User: The target is a DUF1905 domain-containing protein from Aureicoccus marinus.

Target sequence: MTYQFSGKVWKSGENAGWVFVSLPKDIAKEIRKTLQWQEEGWGRMKATAITKHKEWETAIWFDKKQDTYLLPLKAEIRKKAQIELGDIIEVEVKL

Starting antibody Fv, numbered sequentially along each chain: VH: EVQLVESGGGLVQPGGSLRLSCAASGFSYDYIADTWVRQAPGKGLEWVSVITDDGRIGYADSVKGRFTISRHNSKNTLFLQMNSLRAEDTAVYYCARHDRLGGMSVWGQGTTVTVSS VL: DIQMTQSPSSLSASVGDRVTITCRASQSIGYNLNWYQQKPGKAPKLLIFAADFLSTGAPSRFSGSGSGTDFTLTISSLQPEDFATYYCQQDYNPTTATFGQGTKLEIK

In silico complex, binder last:
């Protein structure tokens, strides 16, 4: 299953160091309806992500507070793709 | 940044009780559980107890029925009530926060509990 | 309970060596396996989470692999500061976490 969306880059907490883009809630509802059985442990689902022609193996995590999946943006990927906090990026997620 | 500081350790006789505290400061969006982990002198890490952000609680078999984990109103303070203490409970006790992505990403410095006659 | 068994219990290696440490779970835990480094007198430090994700601030010479029951931590080129004890830990069940017994890595 492949999903495409735009998302704003944000950082979790001032000191946590993790940078994310959130999936749109309508996409998250579809994923949970059809693929929730693939979630492991803390609500993790393995994924392949693509942005600005950079592809990497990763996961999405369901976040109860936002009621959606979060996609972490590894520091290596942010450097290669020149992604900064507050940017709006186009993302493709393959599950 | 999240910082964790344990307190309440000390020397206690077998059969005695202690209450450990873990004060948390800073904001953590990504953390979903608070955990106690101990390490006896010269030994490995042993998970002791966990309380999740939605209130689920777990205990290691070695402490079940004797230890009680709890969390104060704002999730700023974690407690471990330790009753009926035994010599094998002697350890450094750490509190740690379990990251949403997995793993215990933030640890305190530890507090020492010594159970000795 | 899910039991975690590390191998070896200790090893010695030279600076520059590639080092591998293994961890076996008593049942399938998917990718729910974390690796920690602990230096003497210090609290543990998270290195790897979810089997193969490098924690923020961990050196890139550390990597993890595996799924199901068999997992490996690799140090691609051992450095003097890597002298430590390494622990695996499962978080498959959110209310029961268990550690392996540890692997002590000695340099030289």
């Amino acid at each position: 299953m492949t999903y495409q969306f735009s998302g704003k880059v944000w950082k979790s907490g001032e000191n946590a160091g993790w940078v994310f883009v959130s999936l749109p809630k309508d996409i998250a509802k579809e994923i949970r309806k059809t693929l929730q059985w693939q979630e492991e442990g803390w609500g993790r689902m393995k994924a392949t992500a693509i942005t600005k022609h950079k592809e990497w193996e990763t996961a999405i995590w369901f976040d109860k507070k936002q009621d959606t999946y979060l996609l972490p943006l590894k520091a290596e990927i942010r450097k290669k793709a020149q992604i900064e906090l507050g940017d709006i990026i186009e993302v493709e997620v393959k599950l | 940044e999240v910082q964790l500081v344990e307190s309440g350790g000390g020397l206690v006789q077998p059969g005695g009780s202690l209450r450990l505290s873990c004060a948390a400061s800073g904001f953590s969006y990504d953390y979903i559980a608070d955990t106690w982990v101990r390490q006896a002198p010269g030994k490995g890490l042993e998970w002791v107890s966990v309380i999740t952000d939605d209130g689920r609680i777990g205990y290691a078999d070695s402490v079940k029925g004797r230890f009680t984990i709890s969390r104060h109103n704002s999730k700023n303070t974690l407690f471990l009530q330790m009753n009926s203490l035994r010599a094998e409970d002697t350890a450094v006790y750490y509190c740690a926060r379990h990251d949403r992505l997995g793993g215990m990403s933030v640890w305190g410095q530890g507090t020492t509990v010594t159970v000795s006659s | 309970d899910i039991q975690m068994t590390q191998s070896p219990s200790s090893l010695s290696a030279s600076v520059g060596d590639r080092v591998t440490i293994t961890c076996r779970a008593s049942q399938s835990i998917g990718y729910n396996l974390n690796w920690y480094q602990q230096k003497p007198g210090k609290a543990p430090k998270l290195l790897i989470f979810a089997a193969d994700f490098l924690s923020t601030g961990a050196p890139s010479r550390f990597s993890g692999s595996g799924s199901g029951t068999d997992f490996t931590l690799t140090i691609s080129s051992l450095q003097p500061e890597d002298f430590a004890t390494y622990y695996c830990q499962q978080d498959y069940n959110p209310t029961t976490a268990t550690f392996g017994q540890g692997t002590k890595l000695e340099i030289k």

All structures and changes in binding here are computational predictions, unconfirmed by measurement.

In the first round, what comes of A to G at position 33 in VH, with P to A at position 94 in VL?

Model: The pair gives a predicted gain and becomes the current lead. Both positions lie against the target's W42. VL A94 still packs there, while VH G33 only grazes it. VH V50 now meets W42 and VL A50 reaches target W61, though VL D91 loses its hydrogen bond to W42. Smaller residues may let the bulky tryptophan settle differently, but neither mutation can be credited alone.

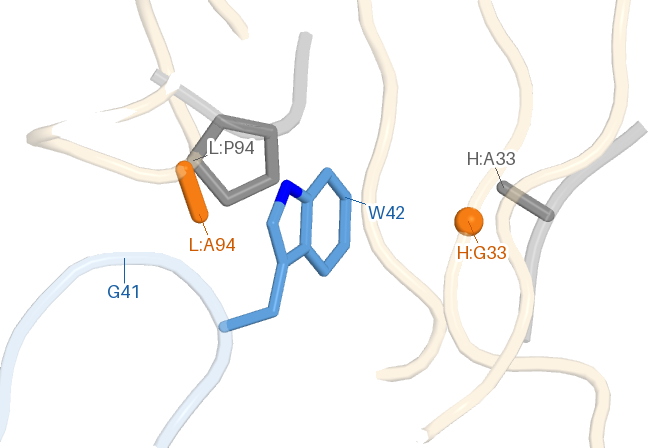
VL P94A and VH A33G near target G41 and W42, with old side chains gray, new ones orange and target residues blue. Here and below, any dashes link polar atoms that lie close in one sampled model; the description keeps to bonds found in a majority of the models.

User: What about R to I at position 100 in VH?

Model: That is a large predicted loss, so the lead stands. This CDR-H3 arginine forms a salt bridge with target D63, which isoleucine cannot make. The bridge may matter in this particular design, but the mutant has no reliable pose to check.

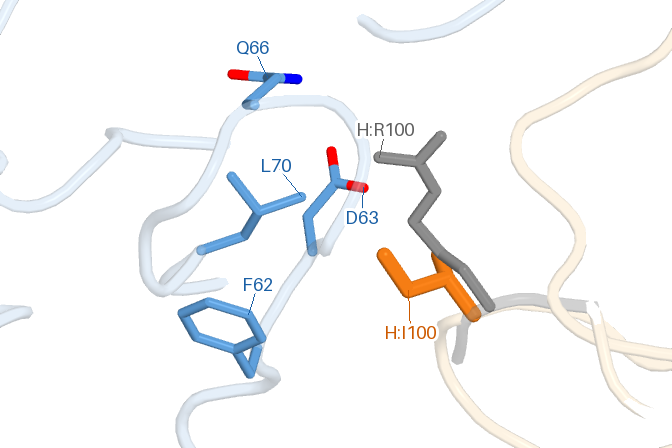
VH R100I with target F62, D63, Q66 and L70.

User: Suppose VH takes T to D at position 52, D to Q at 54, R to Q at 100 and L to I at 101.

Model: The result is a poorer predicted binder and is dropped. VH D52 still packs against target W42, and VH I101 retains the leucine's contacts. The neutral glutamines, however, give up salt bridges to target K64 and D63, which may account for the loss.

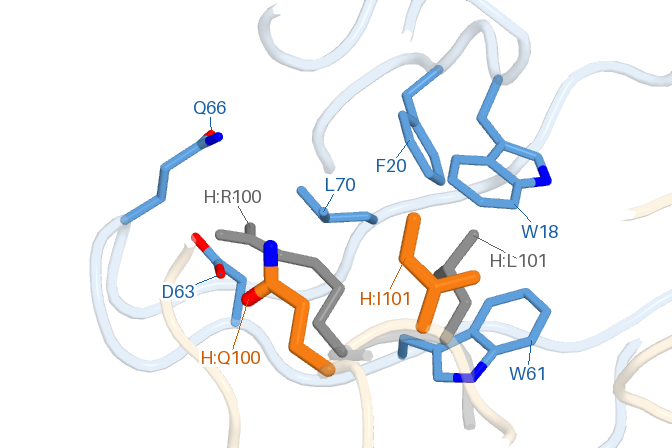
VH L101I and R100Q with target W18, F20, W61 and D63.

User: And D to N at position 53 in VH, with F to K at position 49 in VL?

Model: They are predicted to weaken binding sharply and are not kept. In the lead, VH D53 pairs with target K64, and the framework residue VL F49 rests against target W18 and W61. Removing one charge and putting another beside aromatic rings could both hurt, though no dependable pose emerges.

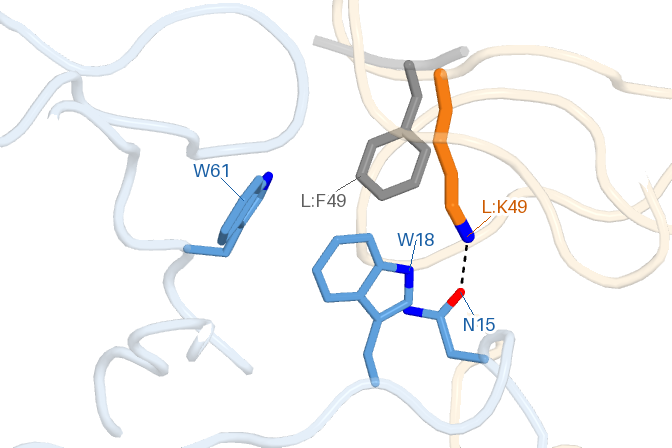
VL F49K with target N15, W18 and W61.

User: How do T to I at position 52 and D to E at position 54 fare in VH?

Model: They bring a predicted loss, leaving the lead unchanged. VH I52 packs on target W42 as threonine does. VH E54 keeps the negative charge but loses the salt bridge to target K64, suggesting that side-chain length matters. VH Y29 also loses a backbone hydrogen bond with target K65.

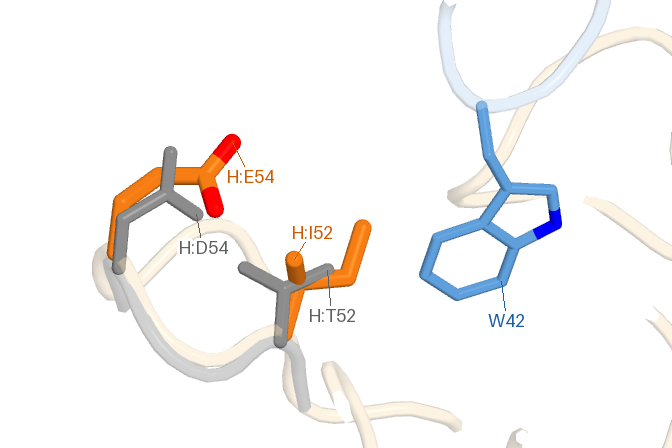
VH T52I and D54E near target W42, with the old binder overlaid on the new pose.

User: What does D to S at position 30 in VH do?

Model: It makes a poorer predicted binder and is set aside. Serine preserves the backbone hydrogen bond with target E14 and removes a negative charge close to that glutamate. That looks favorable, so the contacts do not explain the loss.

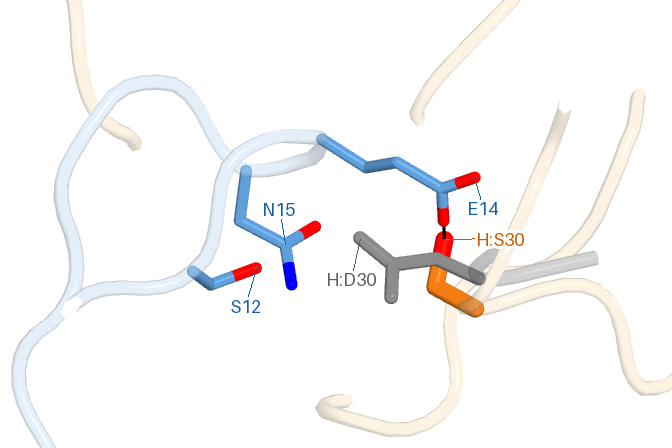
VH D30S with target S12, E14 and N15.

User: In VL, what about A to E at position 50 and F to Y at position 53?

Model: These are predicted to weaken binding, so the lead holds. VL E50 still lies against target R44 and W61. VL Y53 hydrogen-bonds to target T58 and meets P72, but loses the phenylalanine's packing on W18 and W61. The new polar contact may be poor compensation for those aromatic ones.

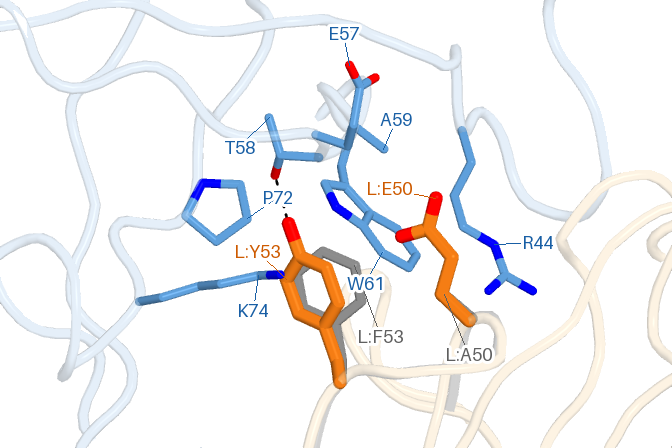
VL F53Y and A50E with target R44, T58, W61, P72 and K74.

User: What happens with L to F at position 101 in VH?

Model: This is a large predicted gain and becomes the current lead. Phenylalanine keeps the leucine's contacts with target W18, F20 and W61 and adds S12, while its backbone hydrogen bond shifts from target W61 to R44. A broad, flat ring probably fills this aromatic patch better. The gain comes even though VH D54 loses its salt bridge to target K64.

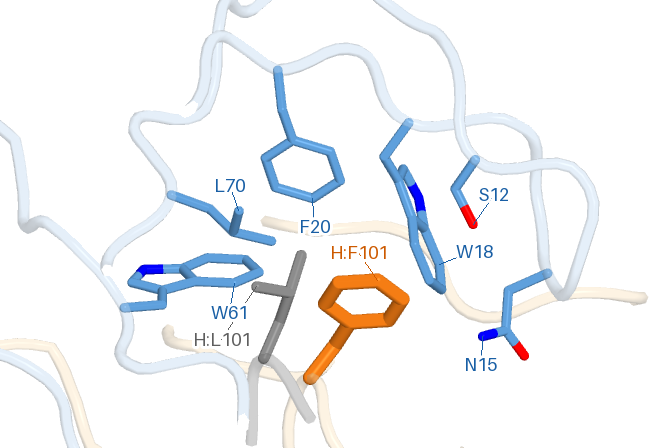
VH L101F with target S12, W18, F20 and W61.

User: And N to P at position 93 in VL?

Model: The predicted loss is large, and the mutation is discarded. The asparagine only brushes target G41, and proline makes no lasting contact. So small a change explains little, but proline's rigid backbone may distort CDR-L3.

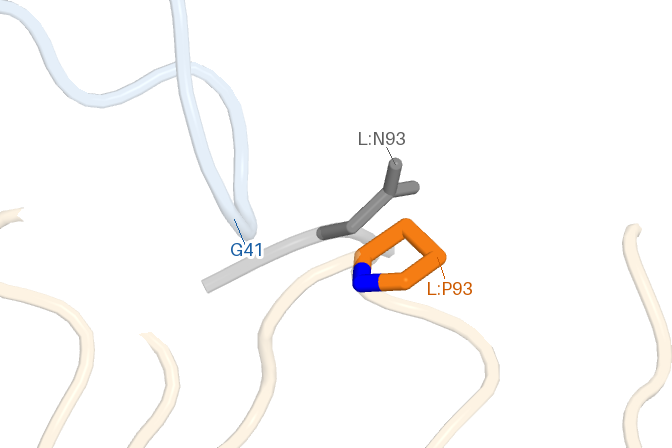
VL N93P with target G41.

User: Consider I to V at position 32 and R to I at 100 in VH, plus G to S at position 30 and Y to A at 31 in VL.

Model: Together they make a better predicted binder, now the current lead. VH V32 stays on target W42. VH I100 gives up the salt bridge but packs against target N15 and D63, and no longer puts a positive charge near K65. VL S30 gains a hydrogen bond to target E40, while VL A31 loses the tyrosine's contact with T58. VH D54 regains its bridge to target K64, and VH F101 reaches P72 and hydrogen-bonds to W61 again.

The same isoleucine gives a large predicted loss alone in an earlier lead, so its effect seems to depend on its surroundings. None of the four can be singled out.

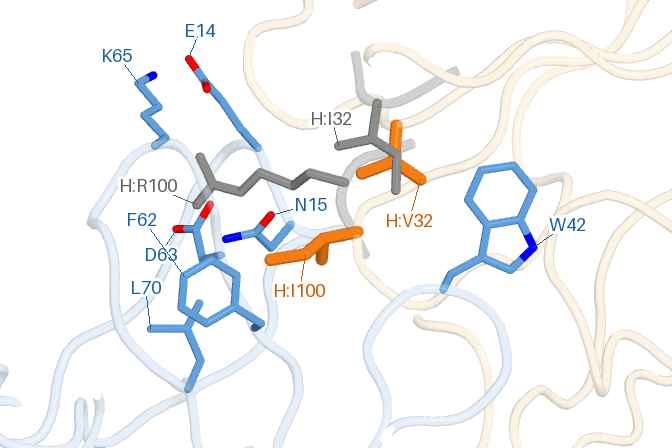
VH R100I and I32V with target N15, W42, D63 and K65.

User: What follows from Y to H at position 29, D to E at 30 and F to P at 101 in VH, with D to E at position 91 in VL?

Model: A large predicted loss follows, and the lead stays. VH H29 loses the tyrosine's packing on target E14 and K65, and VH E30 moves from E14 to W10 and S12. VH P101 still touches the aromatic patch but misses target P72. VL E91 adds a hydrogen bond to target W42, which may not offset replacing two large rings.

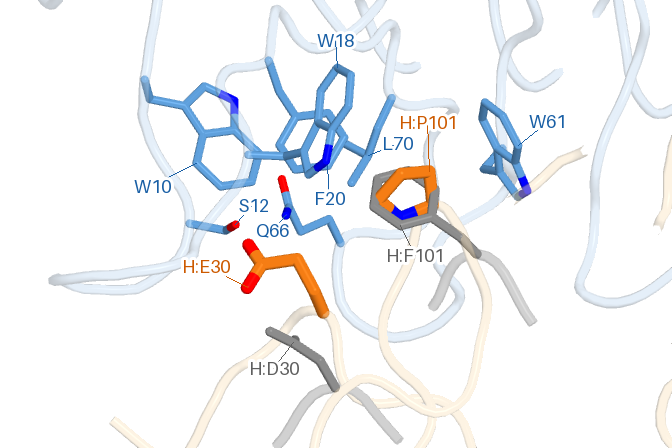
VH F101P and D30E with target W10, S12, W18, F20 and W61.

User: How about Y to F at position 29, D to S at 30 and I to F at 100 in VH, with D to R at position 52 in VL?

Model: This set is predicted to weaken binding greatly and is dropped. No trustworthy pose is found, so the cause is uncertain. One suspect is VL R52, which replaces a salt bridge to target K74 with a like charge.

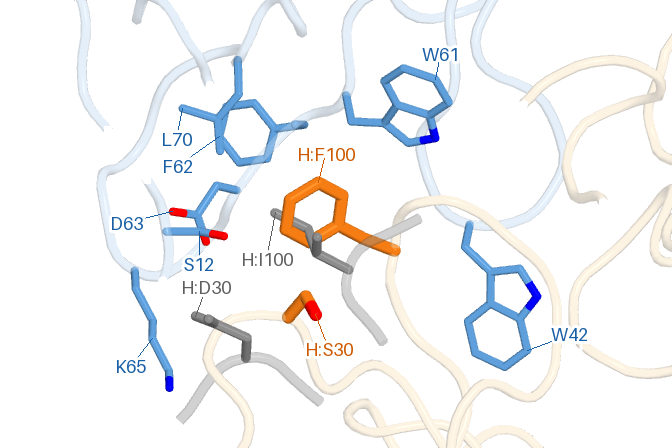
VH I100F and D30S with target S12, W61, D63 and K65.

User: And F to P at position 101 in VH, alongside A to L at position 31, F to L at 53 and L to P at 54 in VL?

Model: That is a much poorer predicted binder and is not carried forward. VL L31 packs on target R44, and VL P54 remains marginal. But VH P101 loses target F20 and P72, VL L53 retains only K74, and VL F49 loses W61. Thinner coverage of the aromatic patch is a plausible cause.

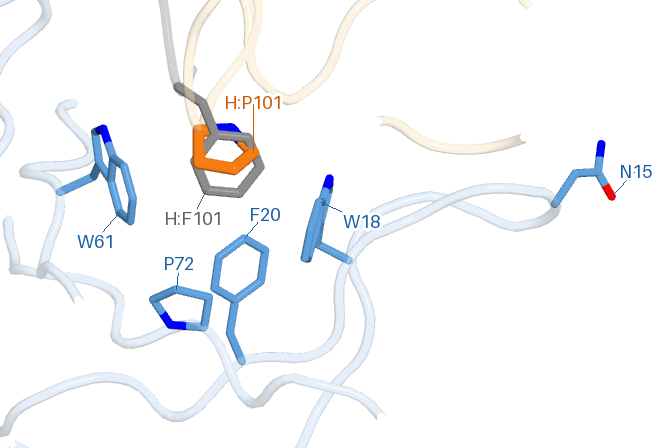
VH F101P with target W18, F20, W61 and P72.

User: What do A to M at position 50 and T to W at position 56 do in VL?

Model: They cause a large predicted loss, so the lead remains. VL M50 adds contact with target R44, which also gains several polar partners. VL W56 lies on target A16 and G17 but forfeits the threonine's hydrogen bond to the A16 backbone, and VL Y92 stops packing on target E40. The extra bulk may displace better-fitting contacts.

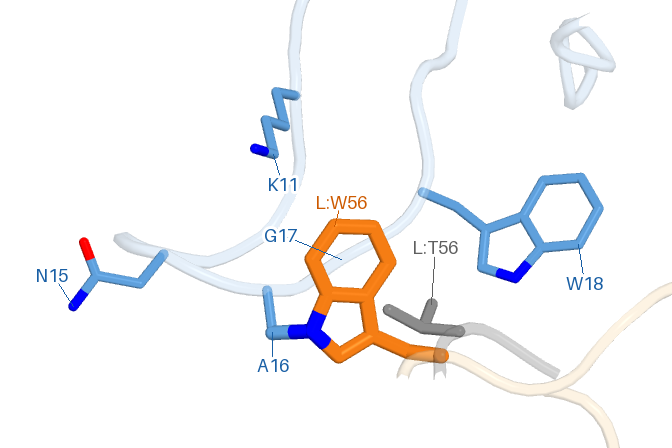
VL T56W with target A16, G17 and W18.

User: What about Y to K at position 29 and F to I at 101 in VH, with S to Y at position 30 and D to Y at 91 in VL?

Model: Predicted binding weakens sharply, and these are not kept. The mutations remove rings that contact target K65 and the aromatic patch, and add bulk near E40 and W42. Without a credible pose, their effects cannot be separated.

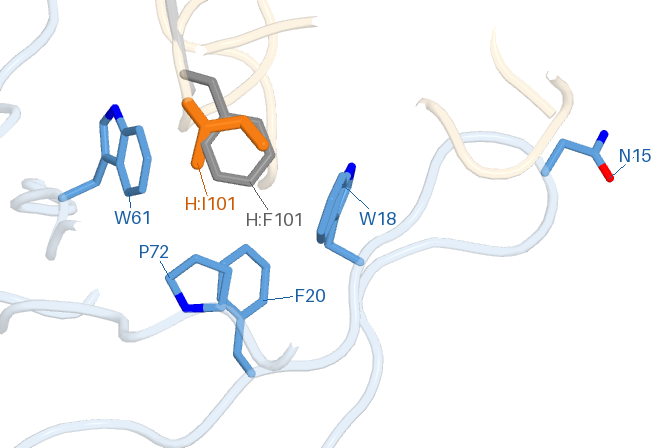
VH F101I with target W18, F20, W61 and P72.

User: And Y to D at position 92 in VL?

Model: It gives a large predicted loss and is discarded. The main-chain hydrogen bond with target G41 survives, but the tyrosine's packing on E40 disappears. Aspartate probably both covers too little and repels that glutamate.

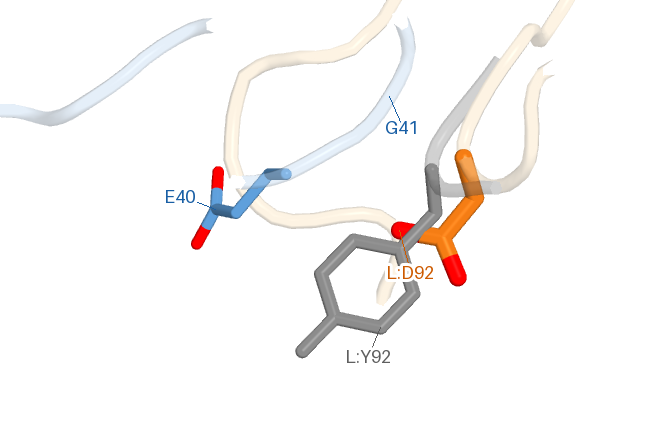
VL Y92D with target E40 and G41.

User: Which design comes out best?

Model: The lead from round ten is a far better predicted binder than the start, with a confidently modelled interface. It carries VH V32, G33, I100 and F101, and VL S30, A31 and A94.

Its sequence is: VH: EVQLVESGGGLVQPGGSLRLSCAASGFSYDYVGDTWVRQAPGKGLEWVSVITDDGRIGYADSVKGRFTISRHNSKNTLFLQMNSLRAEDTAVYYCARHDIFGGMSVWGQGTTVTVSS VL: DIQMTQSPSSLSASVGDRVTITCRASQSISANLNWYQQKPGKAPKLLIFAADFLSTGAPSRFSGSGSGTDFTLTISSLQPEDFATYYCQQDYNATTATFGQGTKLEIK

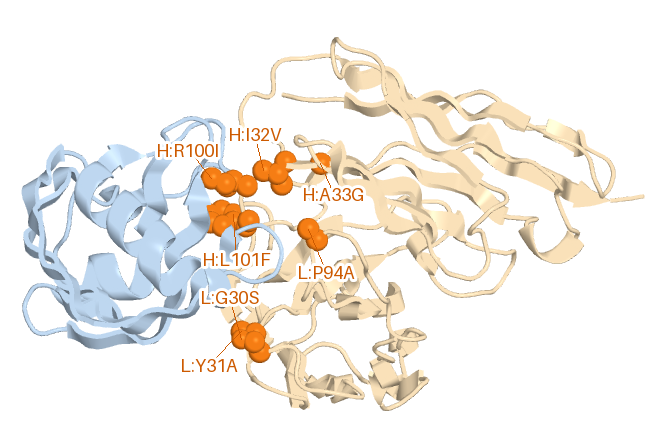
The final complex, with the target pale blue, the binder pale orange and side chains that differ from the start as orange spheres.

User: What does this target want from a binder?

Model: The predictions favor aromatic coverage of target W18, F20 and W61. Phenylalanine at VH 101 has the clearest support, joined by VL F49 and F53. Target W42 is surrounded by VH V32, V50, T52 and H98 and VL D91 and A94, and small residues at VH 33 and VL 94 do well as a pair.

Around these patches, the favored design places aspartates at VH 53 and 54 for target K64 and at VL 52 for K74. VL S30 and N32 hydrogen-bond to target E40, VL Y92 packs against it, and VL T56 bonds to the target A16 backbone. VH 100 accepts arginine or isoleucine depending on context.

The predictions argue against serine at VH 30, aspartate at VL 92 and proline at VL 93. Less certainly, since these changes come in groups, they disfavor removing the interface phenylalanines, altering the lysine-facing aspartates or enlarging VL 50 and 56.